One arginine gives this binding site its character. It sits on a helix of the target, a long, positively charged side chain among mostly greasy neighbours. A binder here has to satisfy that charge while also covering the oily surface around it.

The target is a response regulator of citrate/malate metabolism from an unclassified Variovorax; the sequence shown may be only one domain of it. Response regulators are bacterial signalling proteins, typically switched by phosphorylation. The binder is a nanobody, a single antibody domain that makes contact through three loops, CDR1, CDR2 and CDR3. All the structures and outcomes below are computed, and none has been measured.

Target sequence: MPLITFVAEDSEIVLDALIQALERLVQARVIGTATTAADSIAWLVANAEEWDLAVIDLYLNQGTGLEILTAVAERLPWQRVAILAIDPADPVRETCLSLGANAVFDKSTQLESFIEFCGRAGKSASTL

Starting binder sequence: EVQLLESGGGLVQAGDSLRLSCAASGRPVDTLAVGWFRQAPGKEREFVAAISAFGDSTYYADSVKGRFTISRDNAKNTVYLQMNSLKPEDTAIYYCAANFLNLDLRFFGSQDYSYWGQGTQVTVSS

The two are predicted to dock like this:
């Protein structure tokens, strides 16, 4: 079963790479994307029962991933949220986790762990 | 783990062409962002060219644009650097570097790559 995925990312090049990685390496299906925190929140709330994984770039040109995290802090038990960030320091990582993120990954050094996490999220969603 | 092995270096005259190879093992090369860097004696390592994971987005230092071409052959798990119109200032040790994916779009710094080859010497005589 494909992992139904939403991606918040304001760079078209990064977004294309994320979609290819998710669909080719994780067997995900990306059904929604947004470039701002506000549009991400709107999509995730309107589709509150439709997604298994949200991949959120912490720093967007308009708004932050922290706003998105706060908006989806209460969600279905299998829904997972992964934060991607450039060089996330420990205080930033801890803040994201306290706001309900399931994991935080450095976009340059932790992408293998990110892919591994996504594979696990798919198994959790399918094994209800 | 990813291992990279450069080959194809040598001594050539100005104006000649040379093709460097970077053979990857441990992971399919299309899952890697791959960059070429070079270091001349007494100078810092500098960016030359890069190719993105999965896609064919390519990036070049201004000093090599139009002369160098980076490409990928997935069947051979190898990335190439075709170097045309070589100049004496292209003389350096050339290093292949790779990172899994590369979602931060940072291709230009050596700190952006986790895996490195041992280097191959290119010498361009006058």
């Amino acid at each position: 079963m494909p992992l139904i995925t939403f991606v918040a990312e304001d760079s078209e090049i990064v977004l294309d790479a994320l979609i290819q990685a998710l669909e080719r390496l994780v067997q995900a299906r990306v059904i929604g994307t947004a470039t701002t925190a506000a549009d991400s929140i709107a999509w995730l709330v309107a589709n509150a029962e439709e997604w298994d994984l949200a991949v959120i770039d912490l720093y967007l040109n308009q708004g932050t991933g922290l706003e998105i995290l706060t908006a989806v802090a209460e969600r279905l038990p299998w829904q997972r949220v992964a934060i991607l960030a450039i060089d996330p320091a420990d205080p930033v990582r801890e803040t994201c986790l306290s706001l309900g993120a399931n994991a935080v990954f450095d976009k340059s050094t932790q992408l293998e762990s990110f892919i591994e996490f996504c594979g696990r999220a798919g198994k959790s969603a399918s094994t209800l | 783990e990813v291992q990279l092995l450069e080959s194809g270096g040598g001594l050539v005259q100005a104006g000649d062409s040379l093709r460097l190879s970077c053979a990857a093992s441990g992971r399919p090369v299309d899952t890697l962002a791959v960059g070429w860097f070079r270091q001349a004696p007494g100078k810092e390592r500098e960016f030359v060219a890069a190719i993105s994971a999965f896609g064919d987005s390519t990036y070049y230092a201004d000093s090599v644009k139009g002369r160098f071409t980076i490409s990928r052959d997935n069947a051979k798990n190898t990335v190439y650097l075709q170097m045309n119109s070589l100049k004496p200032e292209d003389t350096a040790i050339y290093y292949c570097a790779a990172n899994f994916l590369n979602l931060d779009l940072r291709f230009f710094g050596s700190q952006d790559y986790s895996y490195w080859g041992q280097g191959t010497q290119v010498t361009v005589s006058s």

Residues are numbered sequentially along each chain, not by an antibody scheme.

The arginine is the target's Arg24. In the starting model, binder Asp30 in CDR1 forms a salt bridge with it, and binder Phe54 in CDR2 lies across it and its neighbours Gln20, Ala21 and Leu25. Binder Arg27 pairs with the target's Glu112. CDR3 supplies most of the rest: Phe100, Leu101, Leu103 and Leu105 cover greasy helix residues, Asp104 rests against Ile86, and the Asn99 side chain hydrogen-bonds to the backbone of Ser108. This design is the first baseline.

### Round 1: positions 54 and 115

The changes are phenylalanine 54 to tryptophan and tyrosine 115 to arginine. Phe54 covers the target's Gln20, Ala21, Arg24 and Leu25, while Tyr115, late in CDR3, only grazes Glu112.

The pair ranks worse than the baseline, which stays in place. The model no longer settles on a trustworthy arrangement, so the new contacts cannot be read. Tryptophan keeps the aromatic character but is bulkier, and may not fit the same space. Arginine could in principle attract Glu112, yet no such benefit is visible, and the two effects cannot be separated.

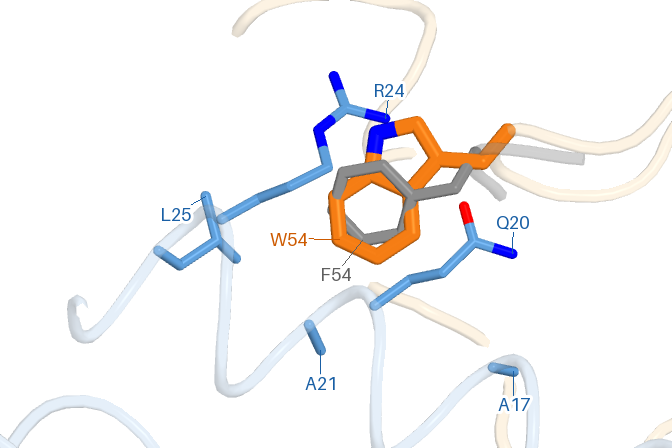
Phenylalanine 54 to tryptophan, with the old side chain in gray, the new one in orange and the target's Ala17, Gln20, Ala21, Arg24 and Leu25 in blue. Dashes in these pictures mark polar contacts in a single prediction; the text follows the consensus of the predictions, so the two can differ.

### Round 2: positions 100 and 105

Here phenylalanine 100 becomes valine and leucine 105 becomes methionine, both in CDR3. Phe100 lies against the target's Leu111, Glu112 and Ile115; Leu105 covers Ile13 and Val14.

The double variant is expected to be a much weaker binder, and the baseline is kept. Its placement on the target is too uncertain to interpret. Valine is much smaller than phenylalanine and has no ring, so lost coverage is a plausible cause, though the methionine may contribute.

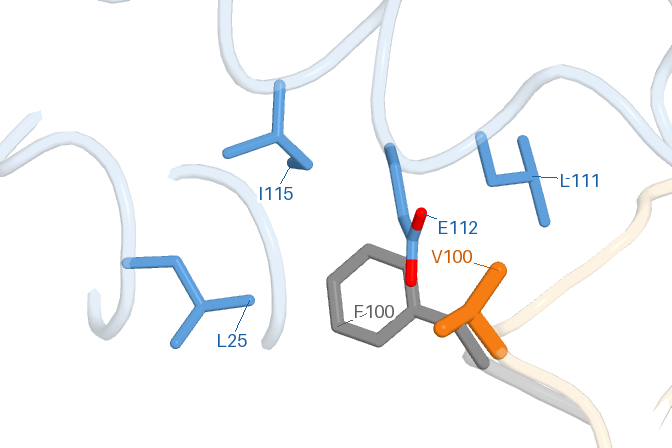
Phenylalanine 100 to valine, laid onto the earlier design's pose, near the target's Leu25, Leu111, Glu112 and Ile115.

### Round 3: positions 30 and 54

Aspartate 30 changes to histidine and phenylalanine 54 to isoleucine. Asp30 holds the salt bridge to the target's Arg24, and Phe54 covers the same arginine along with Gln20, Ala21 and Leu25.

By the score this variant is far inferior, so the baseline stands. No dependable interface is modelled. Histidine lacks aspartate's negative charge, and isoleucine lacks an aromatic ring; either loss could matter beside Arg24, and the round does not say which dominates.

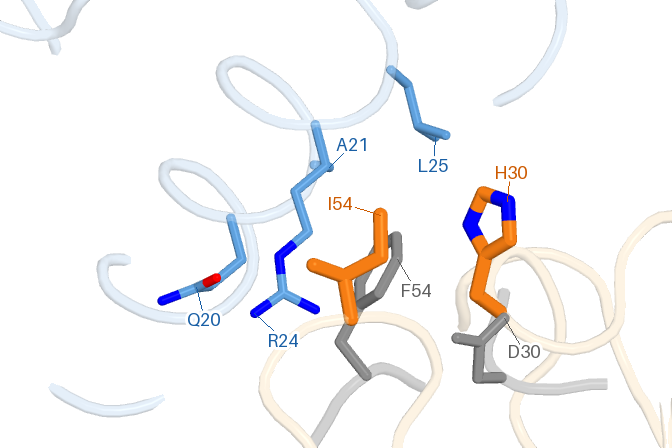
Aspartate 30 to histidine and phenylalanine 54 to isoleucine, near the target's Gln20, Ala21, Arg24 and Leu25.

### Round 4: position 101

A single change, leucine 101 to phenylalanine, falls in the middle of CDR3. The leucine sits among the target's Ala21, Leu111 and Ile115.

The variant comes out behind in the prediction, and leucine is retained. The modelled complex is not reliable enough to show where the ring goes. Since phenylalanine is also greasy, the likelier problem is its larger size.

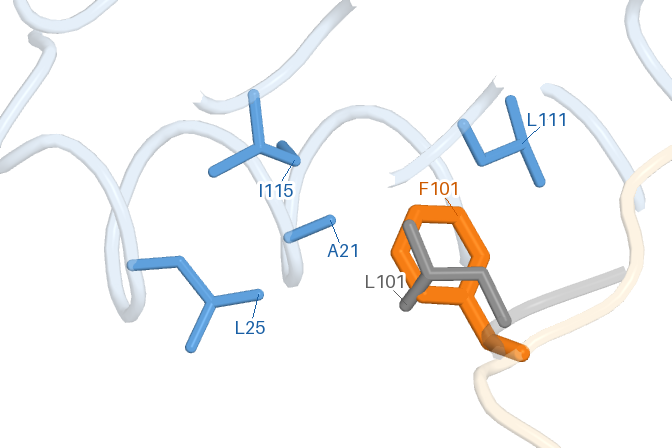
Leucine 101 to phenylalanine, near the target's Ala21, Leu25, Leu111 and Ile115.

### Round 5: position 101

Leucine 101 now changes to arginine, against the same surface of Ala21, Leu111 and Ile115 on the target.

This scores far below the baseline, which does not move. Again, the binder's position cannot be modelled with confidence. Arginine brings a positive charge to a place where leucine meets only greasy side chains, a poor chemical match that probably explains the result.

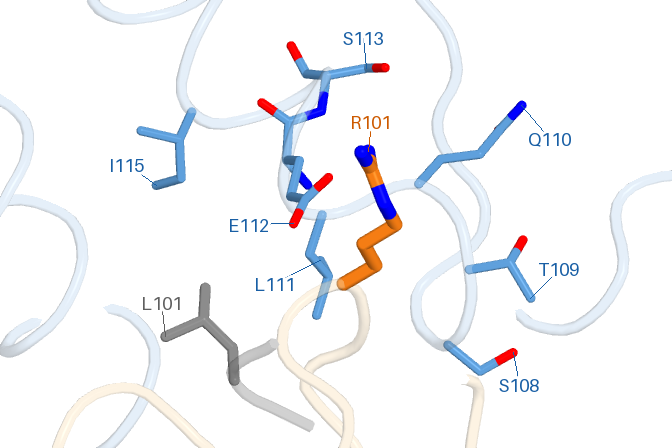
Leucine 101 to arginine, laid onto the earlier design's pose, with the target's Ser108 to Glu112, Ser113 and Ile115 nearby.

### Round 6: position 57

Serine 57 to threonine is a small change in CDR2, adding one methyl group. The serine has no steady contact with the target.

The variant ranks better, and threonine 57 joins the baseline. The new side chain has no steady contact of its own in this model; instead, binder Thr31 in CDR1 now rests on the target's Leu25. How a methyl group at 57 leads to that is not clear from the contacts.

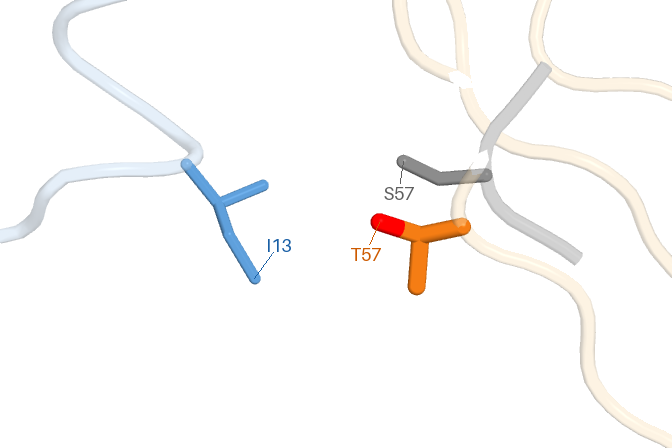
Serine 57 to threonine, with the target's Ile13 nearby.

### Round 7: positions 52 and 103

Serine 52 in CDR2 changes to leucine, and leucine 103 in CDR3 to phenylalanine. Ser52 has no steady contact, whereas Leu103 lies against the target's Val14, Ala17, Leu18 and Leu111.

The pair is expected to be a stronger binder, and both changes are carried forward. Phe103 keeps its predecessor's contacts and adds Lys107 and Phe114, while its backbone hydrogen-bonds to Lys107. Leu52 just reaches Ile13. Elsewhere, binder Arg106 gains a salt bridge with the target's Asp87, Leu101 touches Ile115 and Asp104 touches Ile86, while Thr31 loses Leu25. The larger greasy ring probably helps, but leucine 52 was not tested apart from it.

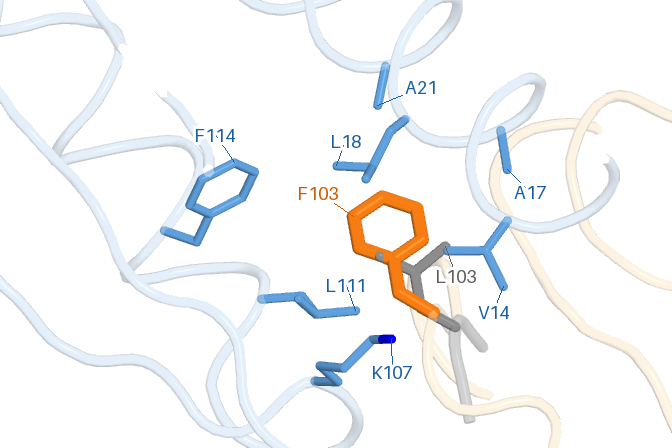
Leucine 103 to phenylalanine, near the target's Val14, Ala17, Leu18, Ala21, Lys107, Leu111 and Phe114.

### Round 8: position 100

Phenylalanine 100 changes to isoleucine, alone. In the current baseline the ring covers the target's Leu25, Leu111, Glu112 and Ile115.

The outcome is far worse in rank, and phenylalanine stays. No credible set of new contacts emerges. Isoleucine is greasy too, so greasiness alone does not seem to be enough; the flat aromatic ring is probably what the site misses.

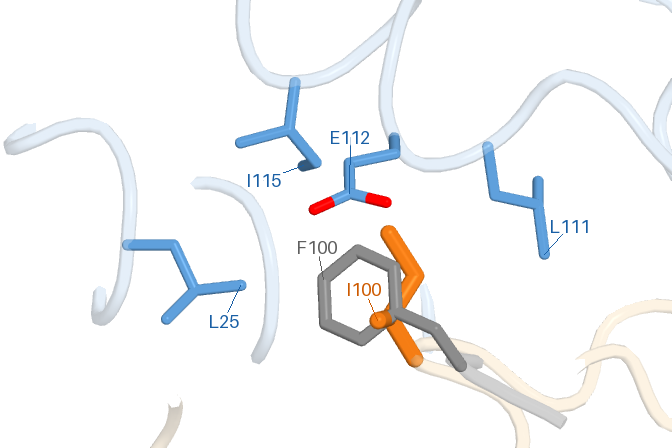
Phenylalanine 100 to isoleucine, near the target's Leu25, Leu111, Glu112 and Ile115.

### Round 9: positions 28 and 107

Proline 28 in CDR1 changes to threonine, and phenylalanine 107 in CDR3 to leucine. Neither original residue has a steady contact with the target.

The double variant comes out ahead in the prediction, and both changes enter the baseline. Neither new residue gains a steady contact, so the interface offers no explanation. An effect on the binder's own loops is possible, but nothing here demonstrates it.

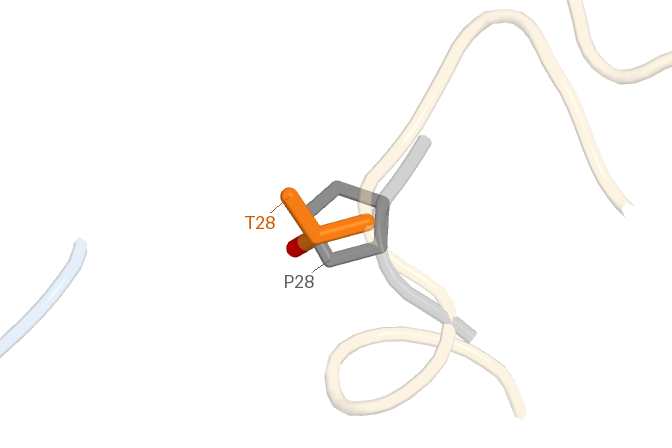
Proline 28 to threonine, with no target residue close enough to be drawn.

### Round 10: positions 28 and 103

Two earlier changes are reversed: threonine 28 to proline and phenylalanine 103 to leucine. Thr28 has no steady contact. Phe103 covers the target's Val14, Ala17, Leu18, Lys107, Leu111 and Phe114, with a hydrogen bond from its backbone to Lys107.

The reversal scores below the baseline and is dropped. Leu103 still covers Val14, Ala17, Leu18 and Leu111 and keeps a backbone-to-backbone hydrogen bond with Lys107, but its side chain no longer reaches Lys107 or Phe114. The smaller side chain is a likely cause, with proline 28 a possible contributor.

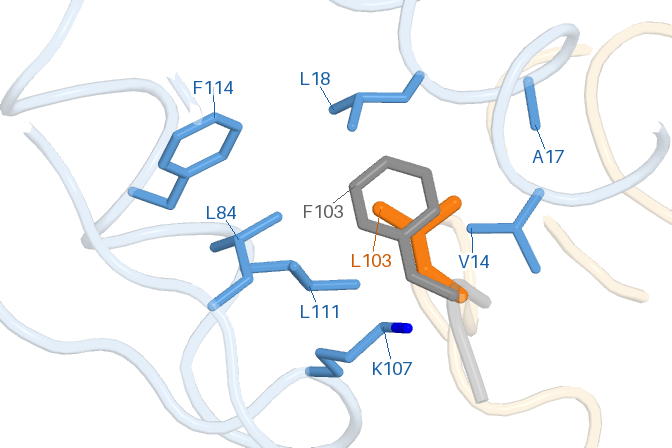
Phenylalanine 103 to leucine, near the target's Val14, Ala17, Leu18, Leu84, Lys107, Leu111 and Phe114.

### Round 11: positions 54 and 104

Phenylalanine 54 changes to glutamine and aspartate 104 to threonine. Phe54 rests on the target's Gln20, Ala21 and Arg24; Asp104 lies against Ile86.

The pair is far inferior by the score, leaving the baseline as it was. The interface cannot be modelled convincingly. Glutamine is polar and has no ring, so it would be expected to cover this patch less well, but the threonine's share is unknown.

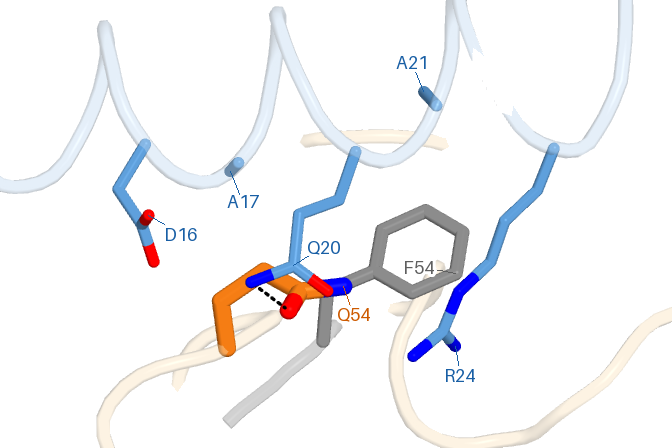
Phenylalanine 54 to glutamine, near the target's Asp16, Ala17, Gln20, Ala21 and Arg24.

### Round 12: positions 30 and 100

Aspartate 30 changes to phenylalanine and phenylalanine 100 to methionine. Asp30 forms the salt bridge with the target's Arg24, and Phe100 covers Leu25, Leu111, Glu112 and Ile115.

This variant is expected to be a far weaker binder, and neither change is kept. The model gives no firm placement. One change removes a negative charge facing Arg24, the other an aromatic ring; both losses are plausible causes, and they are not separated.

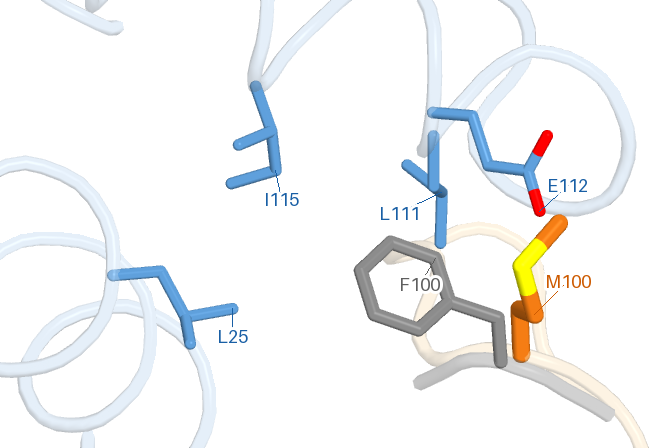
Phenylalanine 100 to methionine, laid onto the earlier design's pose, near the target's Leu25, Leu111, Glu112 and Ile115.

### Round 13: positions 110 and 112

Serine 110 changes to glutamate and aspartate 112 to serine, both late in CDR3. Neither original side chain has a steady contact with the target.

The pair ranks far better, and both changes are carried forward. Glu110 still touches nothing on the target, and Ser112 only brushes Ser108. The side chain of binder Asn99, however, now hydrogen-bonds to the backbone of Ser108. That bond may be part of the gain, but the contacts seem too few to explain its size, and neither change can claim it alone.

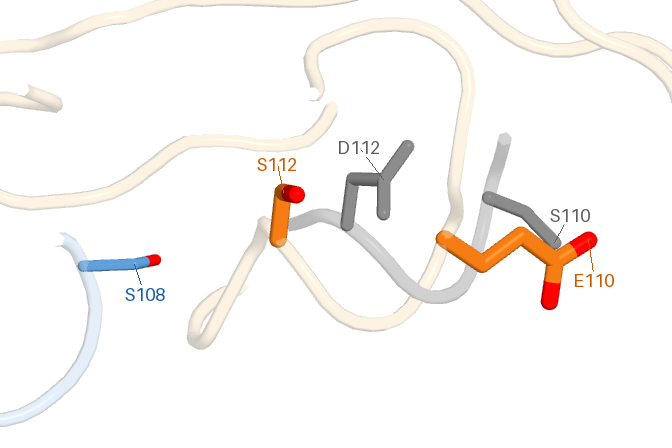
Serine 110 to glutamate and aspartate 112 to serine, with the target's Ser108 nearby.

### Round 14: positions 30 and 100

Aspartate 30 changes to glutamate, and phenylalanine 100 to valine. The first pairs with the target's Arg24; the second covers Leu25, Leu111, Glu112 and Ile115.

The variant falls far behind in the prediction, so the baseline holds. Its contacts cannot be assigned with any confidence. Glutamate keeps the negative charge, although on a longer side chain, so the loss of the ring at 100 is the more obvious suspect. The pairing leaves this open.

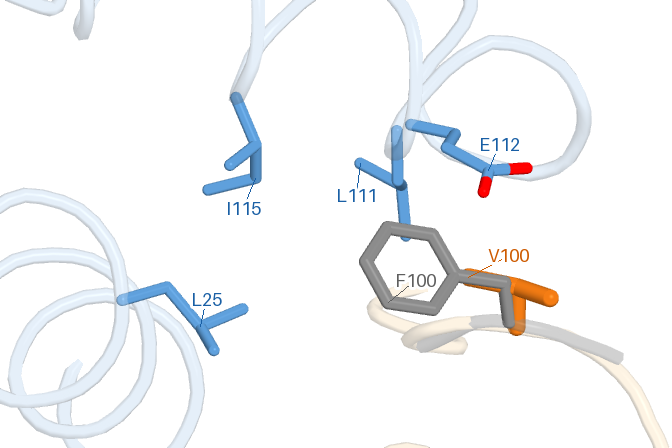
Phenylalanine 100 to valine, near the target's Leu25, Leu111, Glu112 and Ile115.

### Round 15: positions 54 and 103

Phenylalanine 54 changes to aspartate and phenylalanine 103 to leucine. Phe54 covers the target's Gln20, Ala21, Arg24 and Leu25. Phe103 covers Val14, Ala17, Leu18, Lys107, Leu111 and Phe114, and its backbone hydrogen-bonds to Lys107.

Together they score far below the baseline, and both are discarded. No clear binding arrangement survives. An aspartate might attract Arg24, but it is small and charged where a broad greasy ring had been, which probably costs more than it returns.

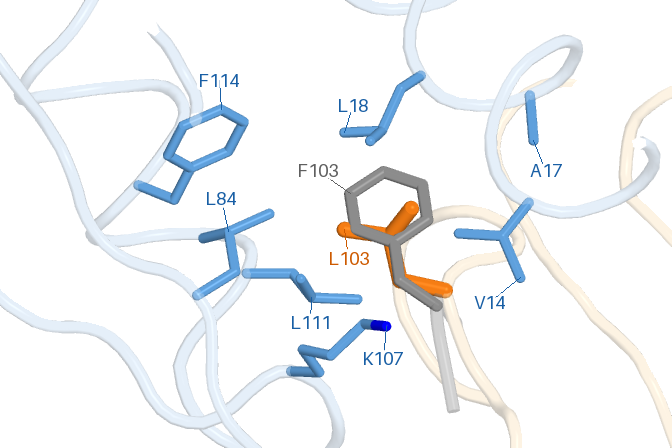
Phenylalanine 103 to leucine, near the target's Val14, Ala17, Leu18, Leu84, Lys107, Leu111 and Phe114.

### Round 16: positions 57 and 103

Threonine 57 returns to serine and phenylalanine 103 to leucine. Thr57 now rests on the target's Ile13, and Phe103 has the same broad contacts as in the previous round.

The result ranks far worse, and the baseline is unchanged. This time the contacts can be read: Ser57 has no steady contact, while Leu103 loses Phe114 but keeps its other neighbours and a backbone-to-backbone hydrogen bond with Lys107. Both replacements are smaller, so reduced greasy contact is a reasonable inference, though the drop looks large for such modest losses.

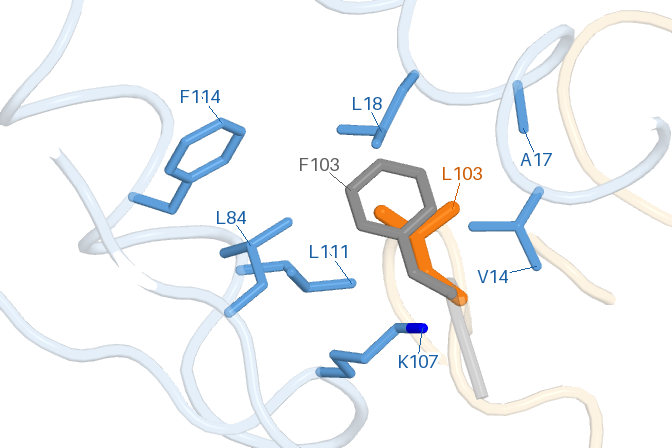
Phenylalanine 103 to leucine, near the target's Val14, Ala17, Leu18, Leu84, Lys107, Leu111 and Phe114.

### Round 17: position 103

Phenylalanine 103 changes to tyrosine, alone. The ring remains, with a hydroxyl group added, at a position surrounded by the target's Val14, Ala17, Leu18, Lys107, Leu111 and Phe114.

Tyrosine is much inferior by the score, and phenylalanine stays. The modelled pose is too uncertain to reveal new contacts. The added polar group probably sits poorly among so many greasy neighbours.

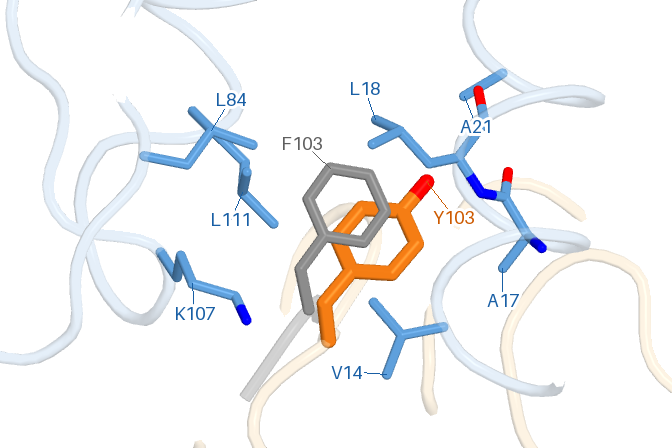
Phenylalanine 103 to tyrosine, near the target's Val14, Ala17, Leu18, Ala21, Leu84, Lys107 and Leu111.

### Round 18: position 101

Leucine 101 changes to isoleucine, which has the same atoms but branches differently. The leucine lies against the target's Ala21, Leu111 and Ile115.

The variant is expected to be a much weaker binder, and leucine remains. Ile101 makes only faint contact with Ala21, Leu25 and Leu111. Binder Phe103 picks up Leu84 and Asp104 picks up Ser108, but Arg106 loses its salt bridge with Asp87. With size and greasiness matched, the shape of the side chain is the likely difference.

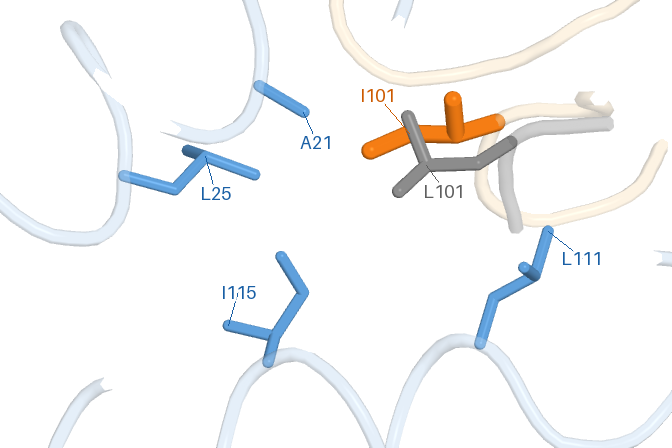
Leucine 101 to isoleucine, near the target's Ala21, Leu25, Leu111 and Ile115.

### The best design

The best design is the baseline set in round 13. It carries threonine 28, leucine 52, threonine 57, phenylalanine 103, leucine 107, glutamate 110 and serine 112, and it ranks far better than the start. Its interface is modelled with confidence, but whether it truly binds is unknown.

Final binder sequence: EVQLLESGGGLVQAGDSLRLSCAASGRTVDTLAVGWFRQAPGKEREFVAAILAFGDTTYYADSVKGRFTISRDNAKNTVYLQMNSLKPEDTAIYYCAANFLNFDLRLFGEQSYSYWGQGTQVTVSS

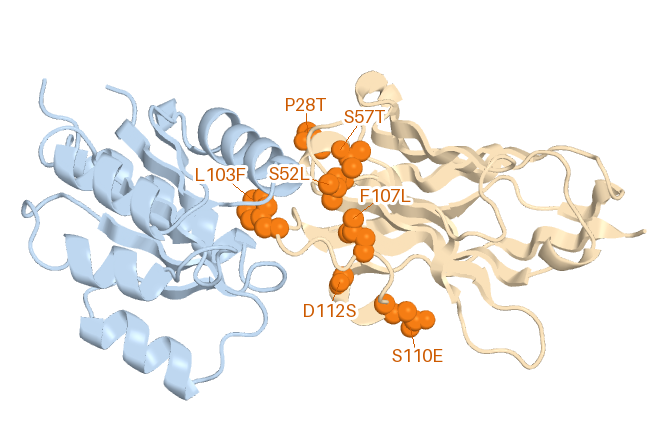
The whole final complex, with the target in pale blue, the binder in pale orange and the side chains that differ from the start as orange spheres.

### What this target wants from a binder

The predictions favor a greasy, closely fitted CDR3 held in place by a few charged pairs. Position 100 calls for phenylalanine: isoleucine fails there on its own, and valine and methionine fail in combinations. Position 101 calls for leucine specifically, since phenylalanine, arginine and isoleucine each rank lower alone. Position 103 favors phenylalanine, with tyrosine clearly worse alone; leucine is worse in every pairing, though never tested by itself.

In CDR2, phenylalanine 54 is the best choice seen beside the target's Arg24. Tryptophan, isoleucine, glutamine and aspartate all come with poorer outcomes, but always alongside another change. Threonine 57 is favored over serine by a single-change test.

For charge, the predictions favor keeping aspartate 30 opposite Arg24, although its replacements were never isolated. Arginine 27 opposite Glu112 and arginine 106 opposite Asp87 are sensible to keep, as are asparagine 99 near Ser108, leucine 105 on Ile13 and Val14, and aspartate 104 by Ile86. Of these, only 104 and 105 were varied, each within a losing pair.

Avoid placing charge at 101, trading the ring at 100 for an aliphatic chain, or adding a polar group to the ring at 103. Positions with little or no contact still deserve attention: the paired changes at 28 and 107, and at 110 and 112, improve the prediction for reasons the interface does not fully show.